Designing a minibinder for the BAH domain of rice DNA (cytosine-5)-methyltransferase 1A

How does a small helical protein grip a surface where greasy side chains, exposed loop backbone and charges of both signs lie close together? This site on the BAH domain of rice DNA (cytosine-5)-methyltransferase 1A poses that problem for a 90-residue binder. Every structure and outcome here is a computed prediction, not a measurement.

The target sequence: LSISVGATVTTEDDSGETIMCFVEYMYEKLDGKNMIHGIILQEGSQTVLGNAANDREVFLTNDCLEFEASDIKELVTVNIQSLPWGHKYRKENSEAKRIEKAKAEERKRKGLPVEYICKSLYWPEKGGFFSLP

The starting binder: SPLVAAFKRVLRRYGPDPEFREILKGIKEVFLEHVDDEGASDEAIKIAEQIFSVLFKTQDVILADPNNEKEIEKYFAEFERLYNKLLKLF

Folding the sequences together gives this model.
């Protein structure tokens, strides 16, 4: 499995729950183990929005995790969309949003892997959302 | 509703912190984007905005007196009413 900086991967925590991480950097320990420094991505259902969150939307957090590259479970596609905040700006692309939603629905019907979208930062400690840099 | 319960919980816990207002604004932006992404009518968007107007007022009440249970519950009831109204549009 070939992993590069900027990829998104999954691993498991100590309780066996899946954690999604953006690979910020990698390094080799003195014992030869290849390590990943990952920024945790939060699913919308695990935010204050719960069931109102888009199933395909994930949020970059300020939490990180270090784990061995050998503990990567899979690669995940995450499309980072750095758009200005503001309901008005996002509405100007409503036709594109409709087409994107239709493509996502077709992928789901075909049983293809979910392609996630990341539009915002999420601060888990206080439940806050912020614009991407 | 799990969403209603979650919003009541964070407002009670963090509402006394004036800095929570910026967090609530961020929640509004993401919520409105999701409603818009679902192809919502102008009516649904307007109700979603009303929901957050009520939530901002709820925080104002909490900031003034976090023990003002009567007023807090009044605004929570209005929030729940608006959210249920929004759900009927979907």
């Amino acid at each position: 499995l070939s992993i590069s900086v900027g990829a998104t991967v999954t691993t498991e925590d100590d309780s066996g729950e899946t954690i999604m991480c953006f690979v910020e950097y990698m390094y080799e320990k003195l014992d030869g183990k290849n390590m990943i420094h990952g920024i945790i991505l939060q699913e919308g259902s695990q935010t204050v929005l719960g069931n109102a969150a888009n199933d395909r939307e994930v949020f970059l957090t300020n939490d990180c995790l270090e784990f061995e590259a050998s503990d990567i479970k899979e690669l995940v596609t995450v499309n980072i969309q750095s758009l200005p905040w503001g309901h008005k700006y996002r509405k100007e692309n409503s036709e594109a949003k409709r087409i994107e939603k239709a493509k996502a629905e077709e992928r789901k019907r075909k049983g293809l892997p979910v392609e996630y979208i990341c539009k915002s930062l999420y601060w888990p400690e206080k439940g806050g959302f912020f614009s991407l840099p | 509703s799990p969403l209603v319960a979650a919003f009541k919980r964070v407002l009670r816990r963090y509402g006394p912190d004036p800095e929570f207002r910026e967090i609530l604004k961020g929640i509004k932006e993401v919520f409105l984007e999701h409603v818009d992404d679902e192809g919502a009518s102008d009516e649904a968007i307007k109700i979603a905005e009303q929901i957050f107007s009520v939530l901002f007022k709820t925080q104002d009440v909490i900031l003034a007196d976090p023990n003002n249970e009567k007023e807090i519950e009044k605004y929570f009831a209005e929030f729940e009413r608006l959210y249920n109204k929004l759900l009927k549009l979907f």

Each step compares a variant with the parent sequence, the best design so far. Edited residues always belong to the binder, and the partners they touch belong to the target.

Binder Asp36, on helix 2, forms a salt bridge with target Lys97, while Gly39 and Glu49 have no lasting partners. Does Asp36Glu/Gly39Asp/Glu49Lys make the association less stable? No, predicted stability is about the same, and the parent sequence stays. The longer Glu36 keeps Lys97 and reaches His87 and Arg90, but contacts lost elsewhere may offset this.

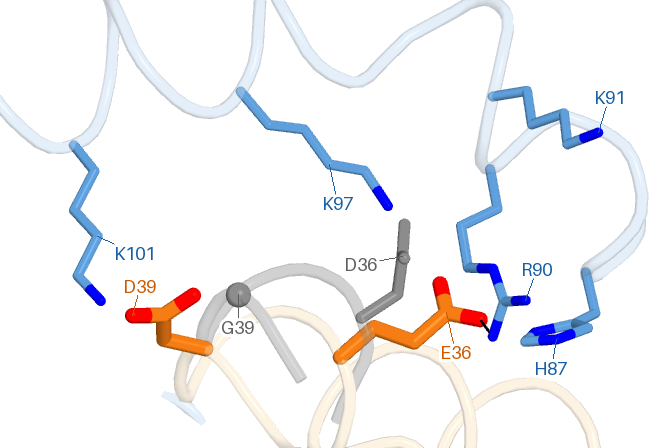
Asp36Glu/Gly39Asp near target His87, Arg90, Lys97 and Lys101, with old side chains gray, new ones orange and target residues blue. Dashes in these pictures mark polar contacts in a single prediction; some don't hold up in repeat predictions, and the text doesn't count them.

Along helix 2, Ile27 rests on Val48 and Phe129, Glu29 lies against Trp85, and Glu33 pairs with Lys119. Is Ile27Phe/Glu29Leu/Glu33Gln a gain, a loss or neutral for binding? A predicted loss. The variant cannot be placed reliably, so crowding by the ring and a missing salt bridge are only possible explanations.

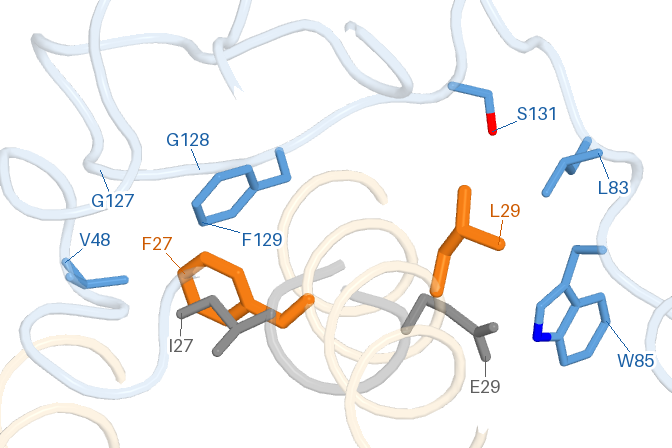
Ile27Phe/Glu29Leu with target Val48, Trp85 and Phe129.

Ile45, on helix 3, leans on target His87. How does Ile45Asp change affinity? It is predicted to leave it about unchanged. The variant's position is uncertain, but tolerance of a charge suggests that this nonpolar contact contributes little.

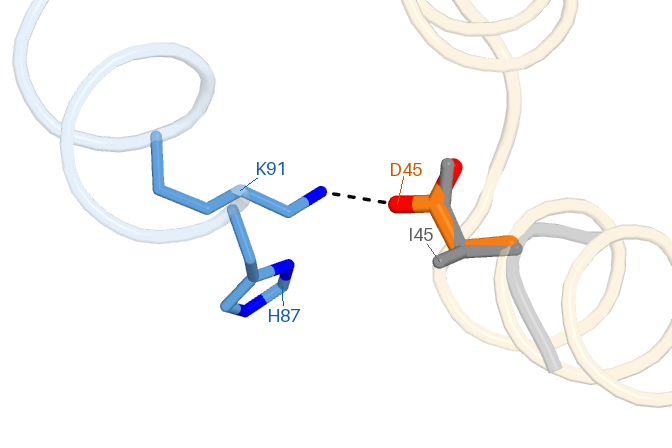
Ile45Asp beside target His87 and Lys91.

Leu3, on helix 1, grazes Leu49 and Ala52; His34, on helix 2, hydrogen bonds to the backbone of Ala52 and Asn54; Asp36 pairs with Lys97. Is Leu3Ile/His34Asn/Asp36Glu predicted to strengthen or weaken binding? Neither; it stays about the same. Each edit keeps the residue's broad character, though no dependable structure shows what the replacements touch.

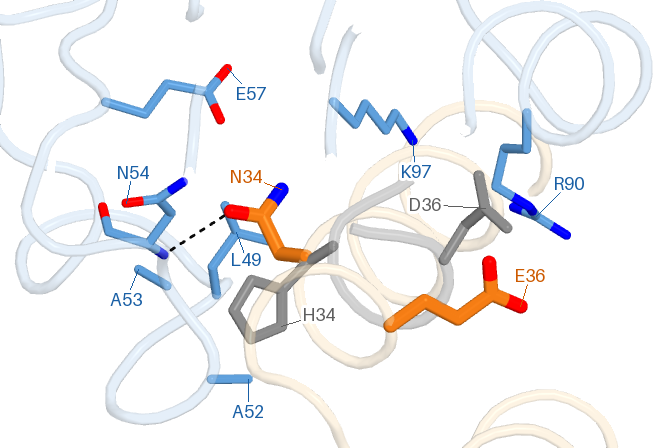
His34Asn/Asp36Glu with target Ala52, Asn54 and Lys97.

Ala6, on helix 1, brushes Val48, Glu33 pairs with Lys119 but sits near acidic Glu57, and His34 holds the loop from Ala52 to Asn54. Would Ala6Met/Glu33Trp/His34Leu be preferred over the parent sequence? No; neither is expected to bind better. Met6 settles on Val48, Trp33 against Leu83 and Arg90, and Leu34 on Leu49 and Ala53. Added nonpolar contact may roughly repay the lost salt bridge and hydrogen bonds.

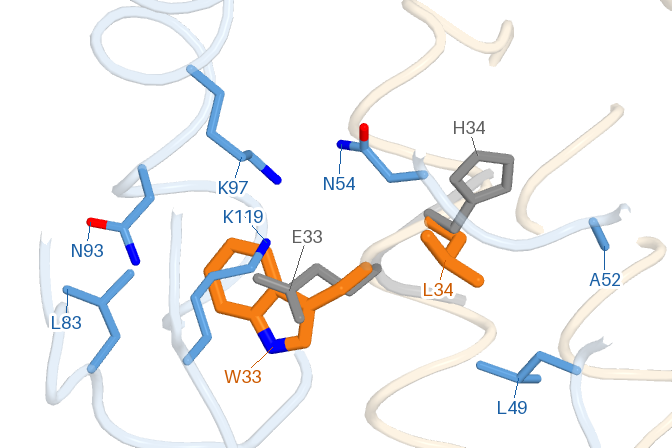
Glu33Trp/His34Leu among target Leu49, Asn54, Leu83 and Lys119.

Val10, on helix 1, touches Val48, and Glu38, at the end of helix 2, pairs with Lys101. Does Val10Ile/Glu38Lys make the association less stable? No, the modelled association becomes far more stable, and both edits enter the parent sequence. Ile10 lies against Lys126, while Lys38 meets Asn54 and hydrogen bonds to the backbone of Asn51. Binder Tyr14 also gains a hydrogen bond to the side chain of target Glu125. Lysine can donate to a backbone carbonyl as glutamate cannot, which may help, but neither edit is tested alone.

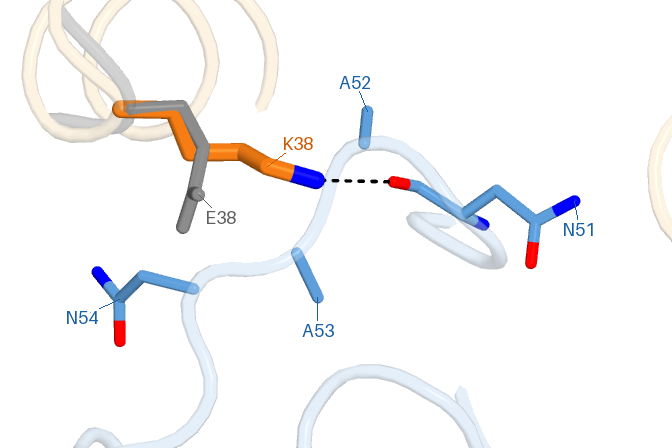
Glu38Lys near target Asn51 through Asn54, with the old binder laid onto the new pose.

Ile27 now contacts Val48, Gly127 and Phe129; Val30 nestles among Leu49, Phe59, Trp85 and Phe129; Asp37 bonds to Asn54 and Lys97. Is Ile27Phe/Val30Leu/Asp37Thr a gain, a loss or neutral? A large predicted loss of binding, with no trustworthy placement. Larger side chains may overfill the hydrophobic patch, and threonine cannot keep the salt bridge. Both variants containing Ile27Phe fare worse, but neither isolates it.

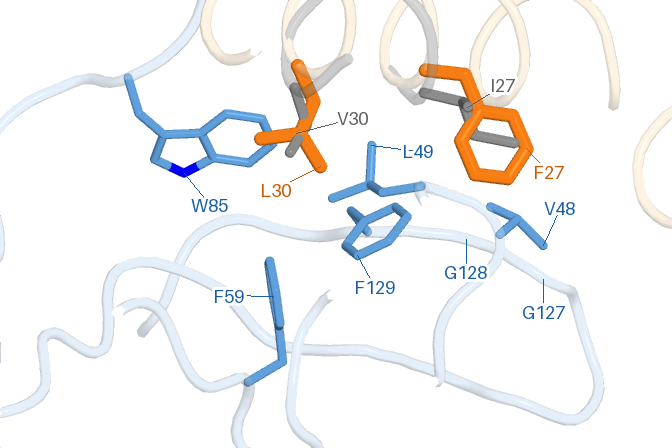
Ile27Phe/Val30Leu against target Val48, Leu49, Phe59, Trp85 and Phe129.

Glu29 hydrogen bonds to the loop backbone at target His87 and Lys88. How does Glu29Asp change affinity? The prediction leaves it about unchanged, so Glu29 stays. Asp29 keeps those bonds and adds a salt bridge to Lys88, perhaps worth little because water competes for both charges.

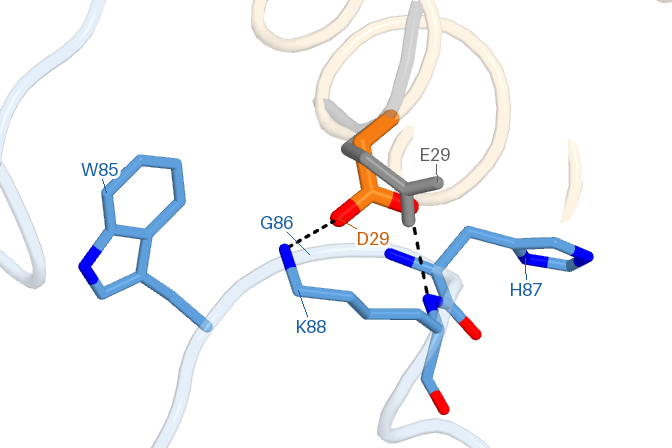
Glu29Asp alongside target Trp85 through Lys88.

Leu3 now sits against target Val48 and Leu49. Is Leu3Ile predicted to strengthen or weaken binding? It is predicted to strengthen it, and the edit is carried forward. Ile3 touches Val48 and Gly50, so branching nearer the backbone may fit this loop better. Its earlier, neutral appearance involves other edits and a different parent sequence, either of which could hide the benefit.

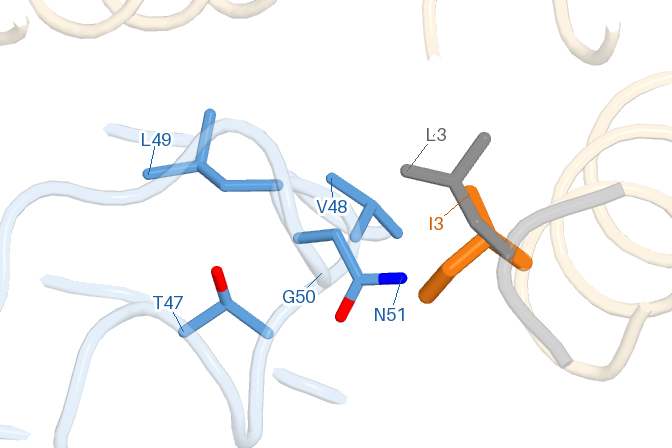
Leu3Ile beside target Val48, Leu49 and Gly50.

Asp36 now rests on His87, and Gly39, in the loop after helix 2, has no regular partner. Would Asp36Glu/Gly39Asp be preferred over the parent sequence? No; computed binding is similar. Asp39 forms a salt bridge with Lys101, but Glu36 only skims His87 and Arg90, and binder Lys38 trades its backbone partner Asn51 for Ala53. These changes may cancel.

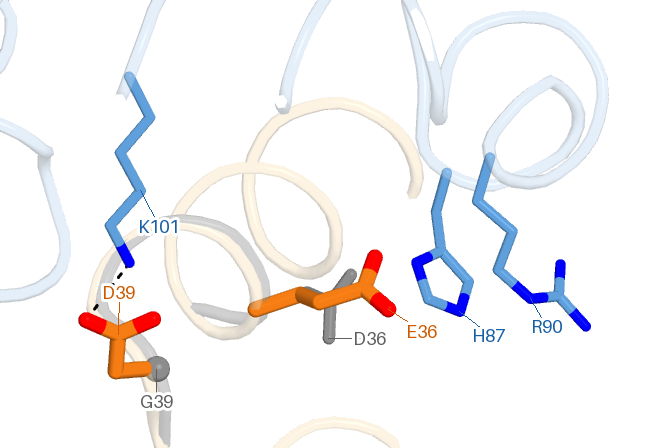
Asp36Glu/Gly39Asp with target His87, Arg90 and Lys101.

With Gly39 still free of the target, does Gly39Asp alone make the association less stable? No, predicted stability is about the same. The aspartate finds no persistent partner either, which probably explains why its charge adds nothing.

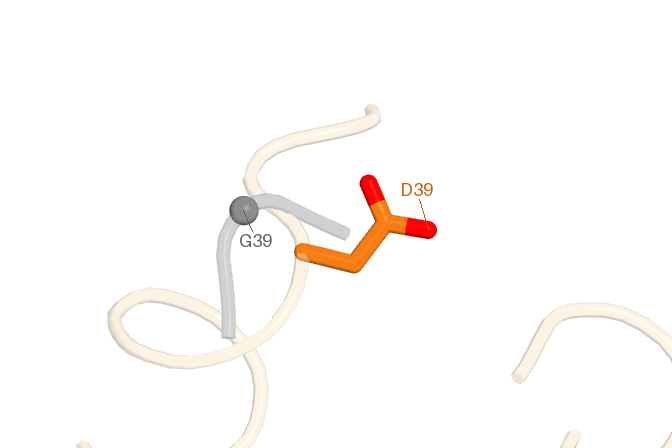
Gly39Asp, with no target residue close enough to be drawn.

Ile10 contacts Lys126, Glu33 forms salt bridges with Lys97 and Lys119, and Asp37 also pairs with Lys97. Is Ile10Tyr/Glu33His/Asp37Ser a gain, a loss or neutral? A large loss in predicted binding. Tyr10 spreads over Val48 and Glu125 through Gly127, while binder Tyr14 shifts from the side chain of Glu125 to its backbone. His33 hardly reaches the lysines, and Ser37 keeps just the Asn54 hydrogen bond. Removing both acids plausibly costs much, though the bulky tyrosine may share the blame.

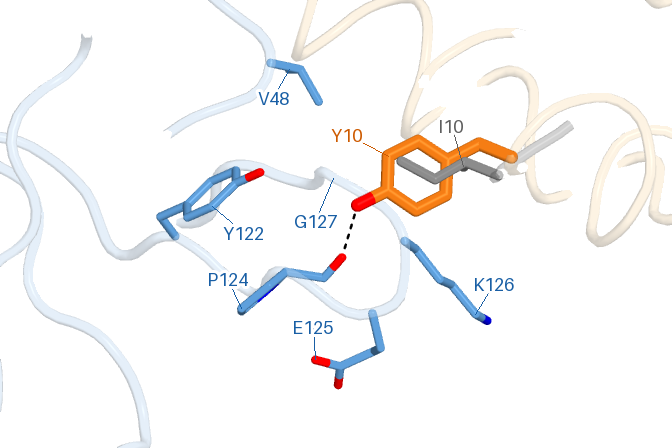
Ile10Tyr near target Val48, Pro124, Glu125 and Lys126.

Phe90, the binder's last residue, covers target Asn51 and Ala52. How does Phe90Ile change affinity? It is expected to leave it much the same, and the parent sequence stands. Ile90 still reaches Ala52, suggesting that an aromatic ring is unnecessary here.

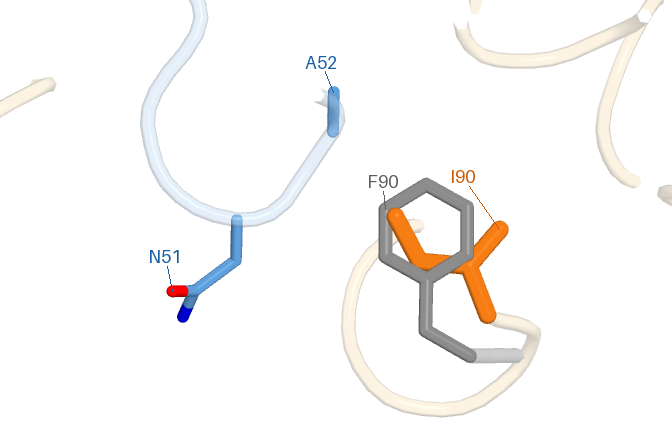
Phe90Ile next to target Asn51 and Ala52.

Again Asp36 touches His87, Gly39 is unengaged, and Phe90 meets Asn51 and Ala52. Is Asp36Glu/Gly39Asp/Phe90Ile predicted to strengthen or weaken binding? Neither; it stays about level. Asp39 pairs with Lys101, Glu36 loosens from His87, and Ile90 retains Ala52. The extra salt bridge again seems to bring no net benefit.

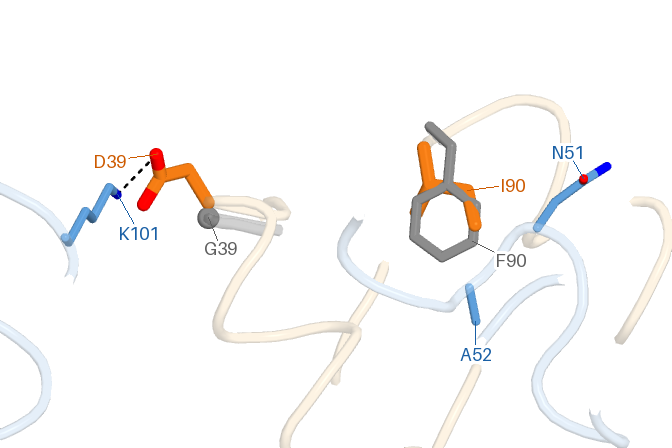
Gly39Asp/Phe90Ile with target Asn51, Ala52 and Lys101.

His34 now fits against Leu49, Ala53 and Phe59 and hydrogen bonds to Asn54 and Glu57, while Phe90 lies on Asn51 and Ala52. Would His34Asn/Phe90Ile be preferred? No, the parent sequence is predicted to bind better. Asn34 loses Phe59 and the bond to the Asn54 side chain, and Ile90 keeps Ala52. Since Phe90Ile alone is neutral, His34Asn is the likely cause. The starting binder may tolerate replacements because its histidine is less extensively engaged.

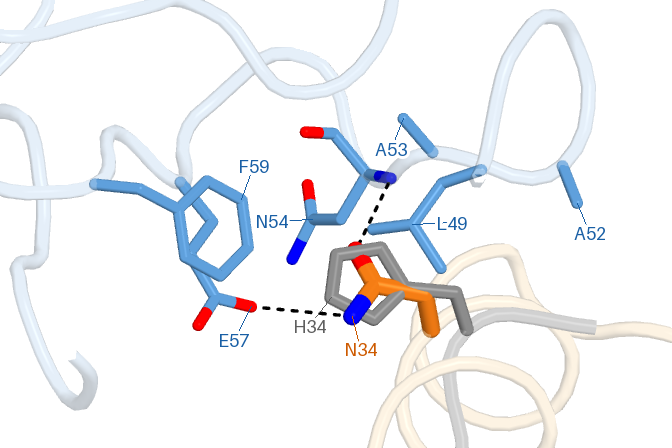
His34Asn among target Leu49, Asn54, Glu57 and Phe59.

On helix 2, Phe20 just reaches Lys126 and Val35 just reaches Ala52; Phe90 contacts Asn51 and Ala52. Does Phe20Tyr/Val35Leu/Phe90Ile make the association less stable? No, it is computed to become slightly more stable, and all three edits join the parent sequence. Tyr20 lies on Lys126 and hydrogen bonds to its backbone, Leu35 closes onto Ala52, and Ile90 touches Asn51. The added hydroxyl and longer aliphatic chain may both help, but their shares are unknown.

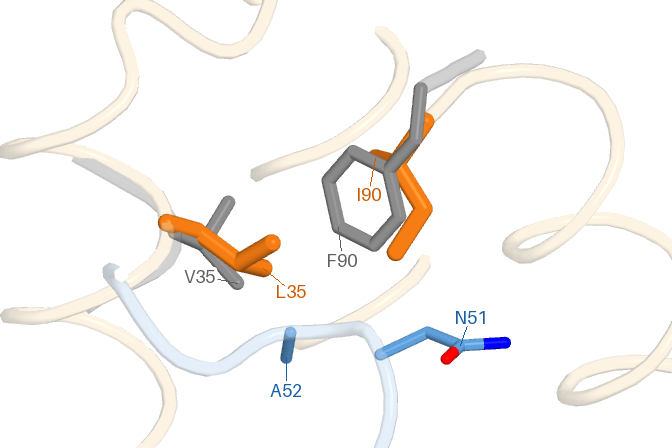
Val35Leu/Phe90Ile around target Asn51 and Ala52.

Ile10 and Tyr20 both engage Lys126, and Lys38 hydrogen bonds to the backbone of Asn51 and Ala53. Is Ile10Phe/Tyr20Gln/Lys38Leu a gain, a loss or neutral? A large loss in modelled binding. Phe10 and Gln20 make only glancing contact with Lys126, and Leu38 touches Ala52 without replacing the hydrogen bonds. Loosening both regions at once probably accounts for the drop.

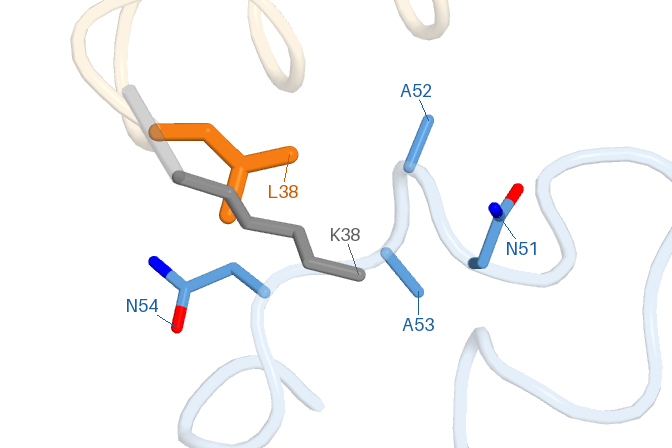
Lys38Leu beside target Asn51 through Asn54.

Gly39 remains without a lasting contact. How does Gly39Asp change affinity in this parent sequence? It is predicted to lower it. Asp39 pairs with Lys101 but also approaches Glu105, and binder Glu29 loses its bonds to the backbone of target His87. Charge repulsion and the disturbed loop contacts may explain why a previously neutral edit now costs something.

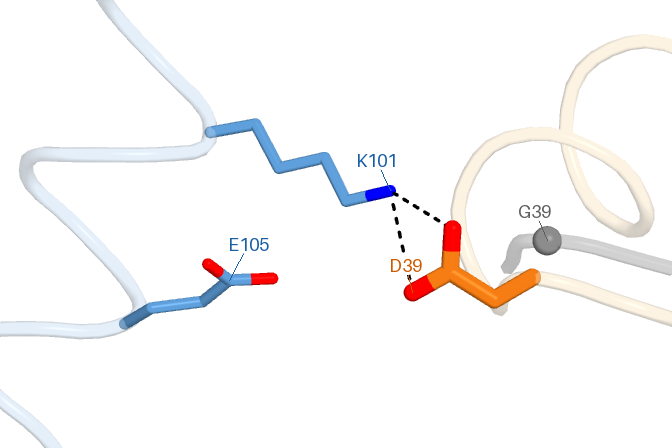
Gly39Asp near target Lys101 and Glu105.

His34 still touches Phe59 and bonds to Asn54 and Glu57, and Asp36 leans on His87. Would His34Gln/Asp36Glu be preferred? No, the parent sequence is expected to bind better. Gln34 preserves the hydrogen bonds but loses Phe59, Glu36 moves to Tyr89 and Lys91, and binder Glu29 lets go of the His87 backbone. Hydrogen bonding alone may not replace the histidine ring, although the two edits cannot be separated here.

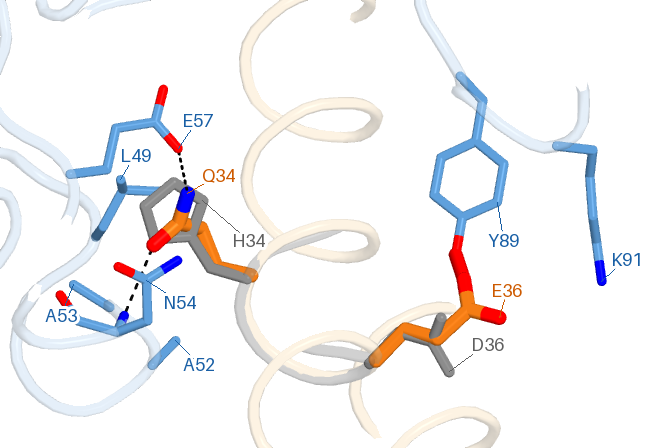
His34Gln/Asp36Glu with target Asn54, Glu57, Tyr89 and Lys91.

The best design overall carries Leu3Ile/Val10Ile/Phe20Tyr/Val35Leu/Glu38Lys/Phe90Ile. It is predicted to bind far better than the start, with a confidently modelled interface.

Its sequence: SPIVAAFKRILRRYGPDPEYREILKGIKEVFLEHLDDKGASDEAIKIAEQIFSVLFKTQDVILADPNNEKEIEKYFAEFERLYNKLLKLI

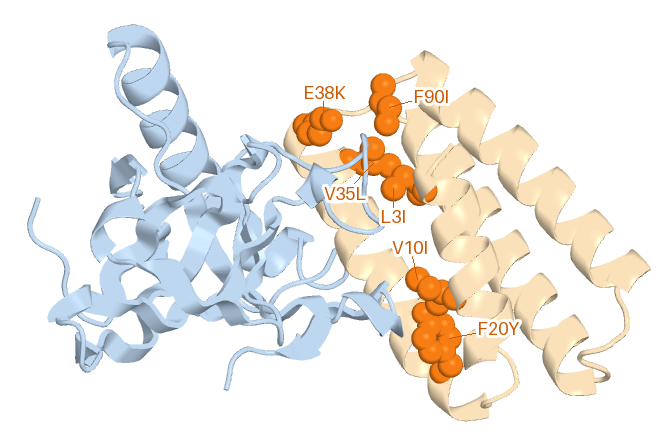
The whole final complex, with the target pale blue, the binder pale orange and side chains that differ from the start as orange spheres.

The predictions favor a binder that grips mainly through helix 2, supported by helix 1. Moderately sized, branched side chains suit the hydrophobic surface: binder Ile3 on target Val48, Ile27 on Phe129, and Val30 among Leu49, Phe59 and Trp85. Binder Ile10, Tyr14 and Tyr20 hold target Glu125 and Lys126 through nonpolar contact and hydrogen bonds. The target loop from Asn51 to Asn54 suits hydrogen bond donors, with histidine at binder position 34 and lysine at 38, while acids at binder positions 33 and 37 meet target Lys97, the former also reaching Lys119.

The predictions disfavor variants that put aromatic rings at binder positions 10 or 27, remove both of those acids, or replace His34 once it is fully engaged, though these warnings rest on combined edits. Extra salt bridges from binder positions 29, 36 and 39 bring no predicted gain, and position 39 is best left as glycine.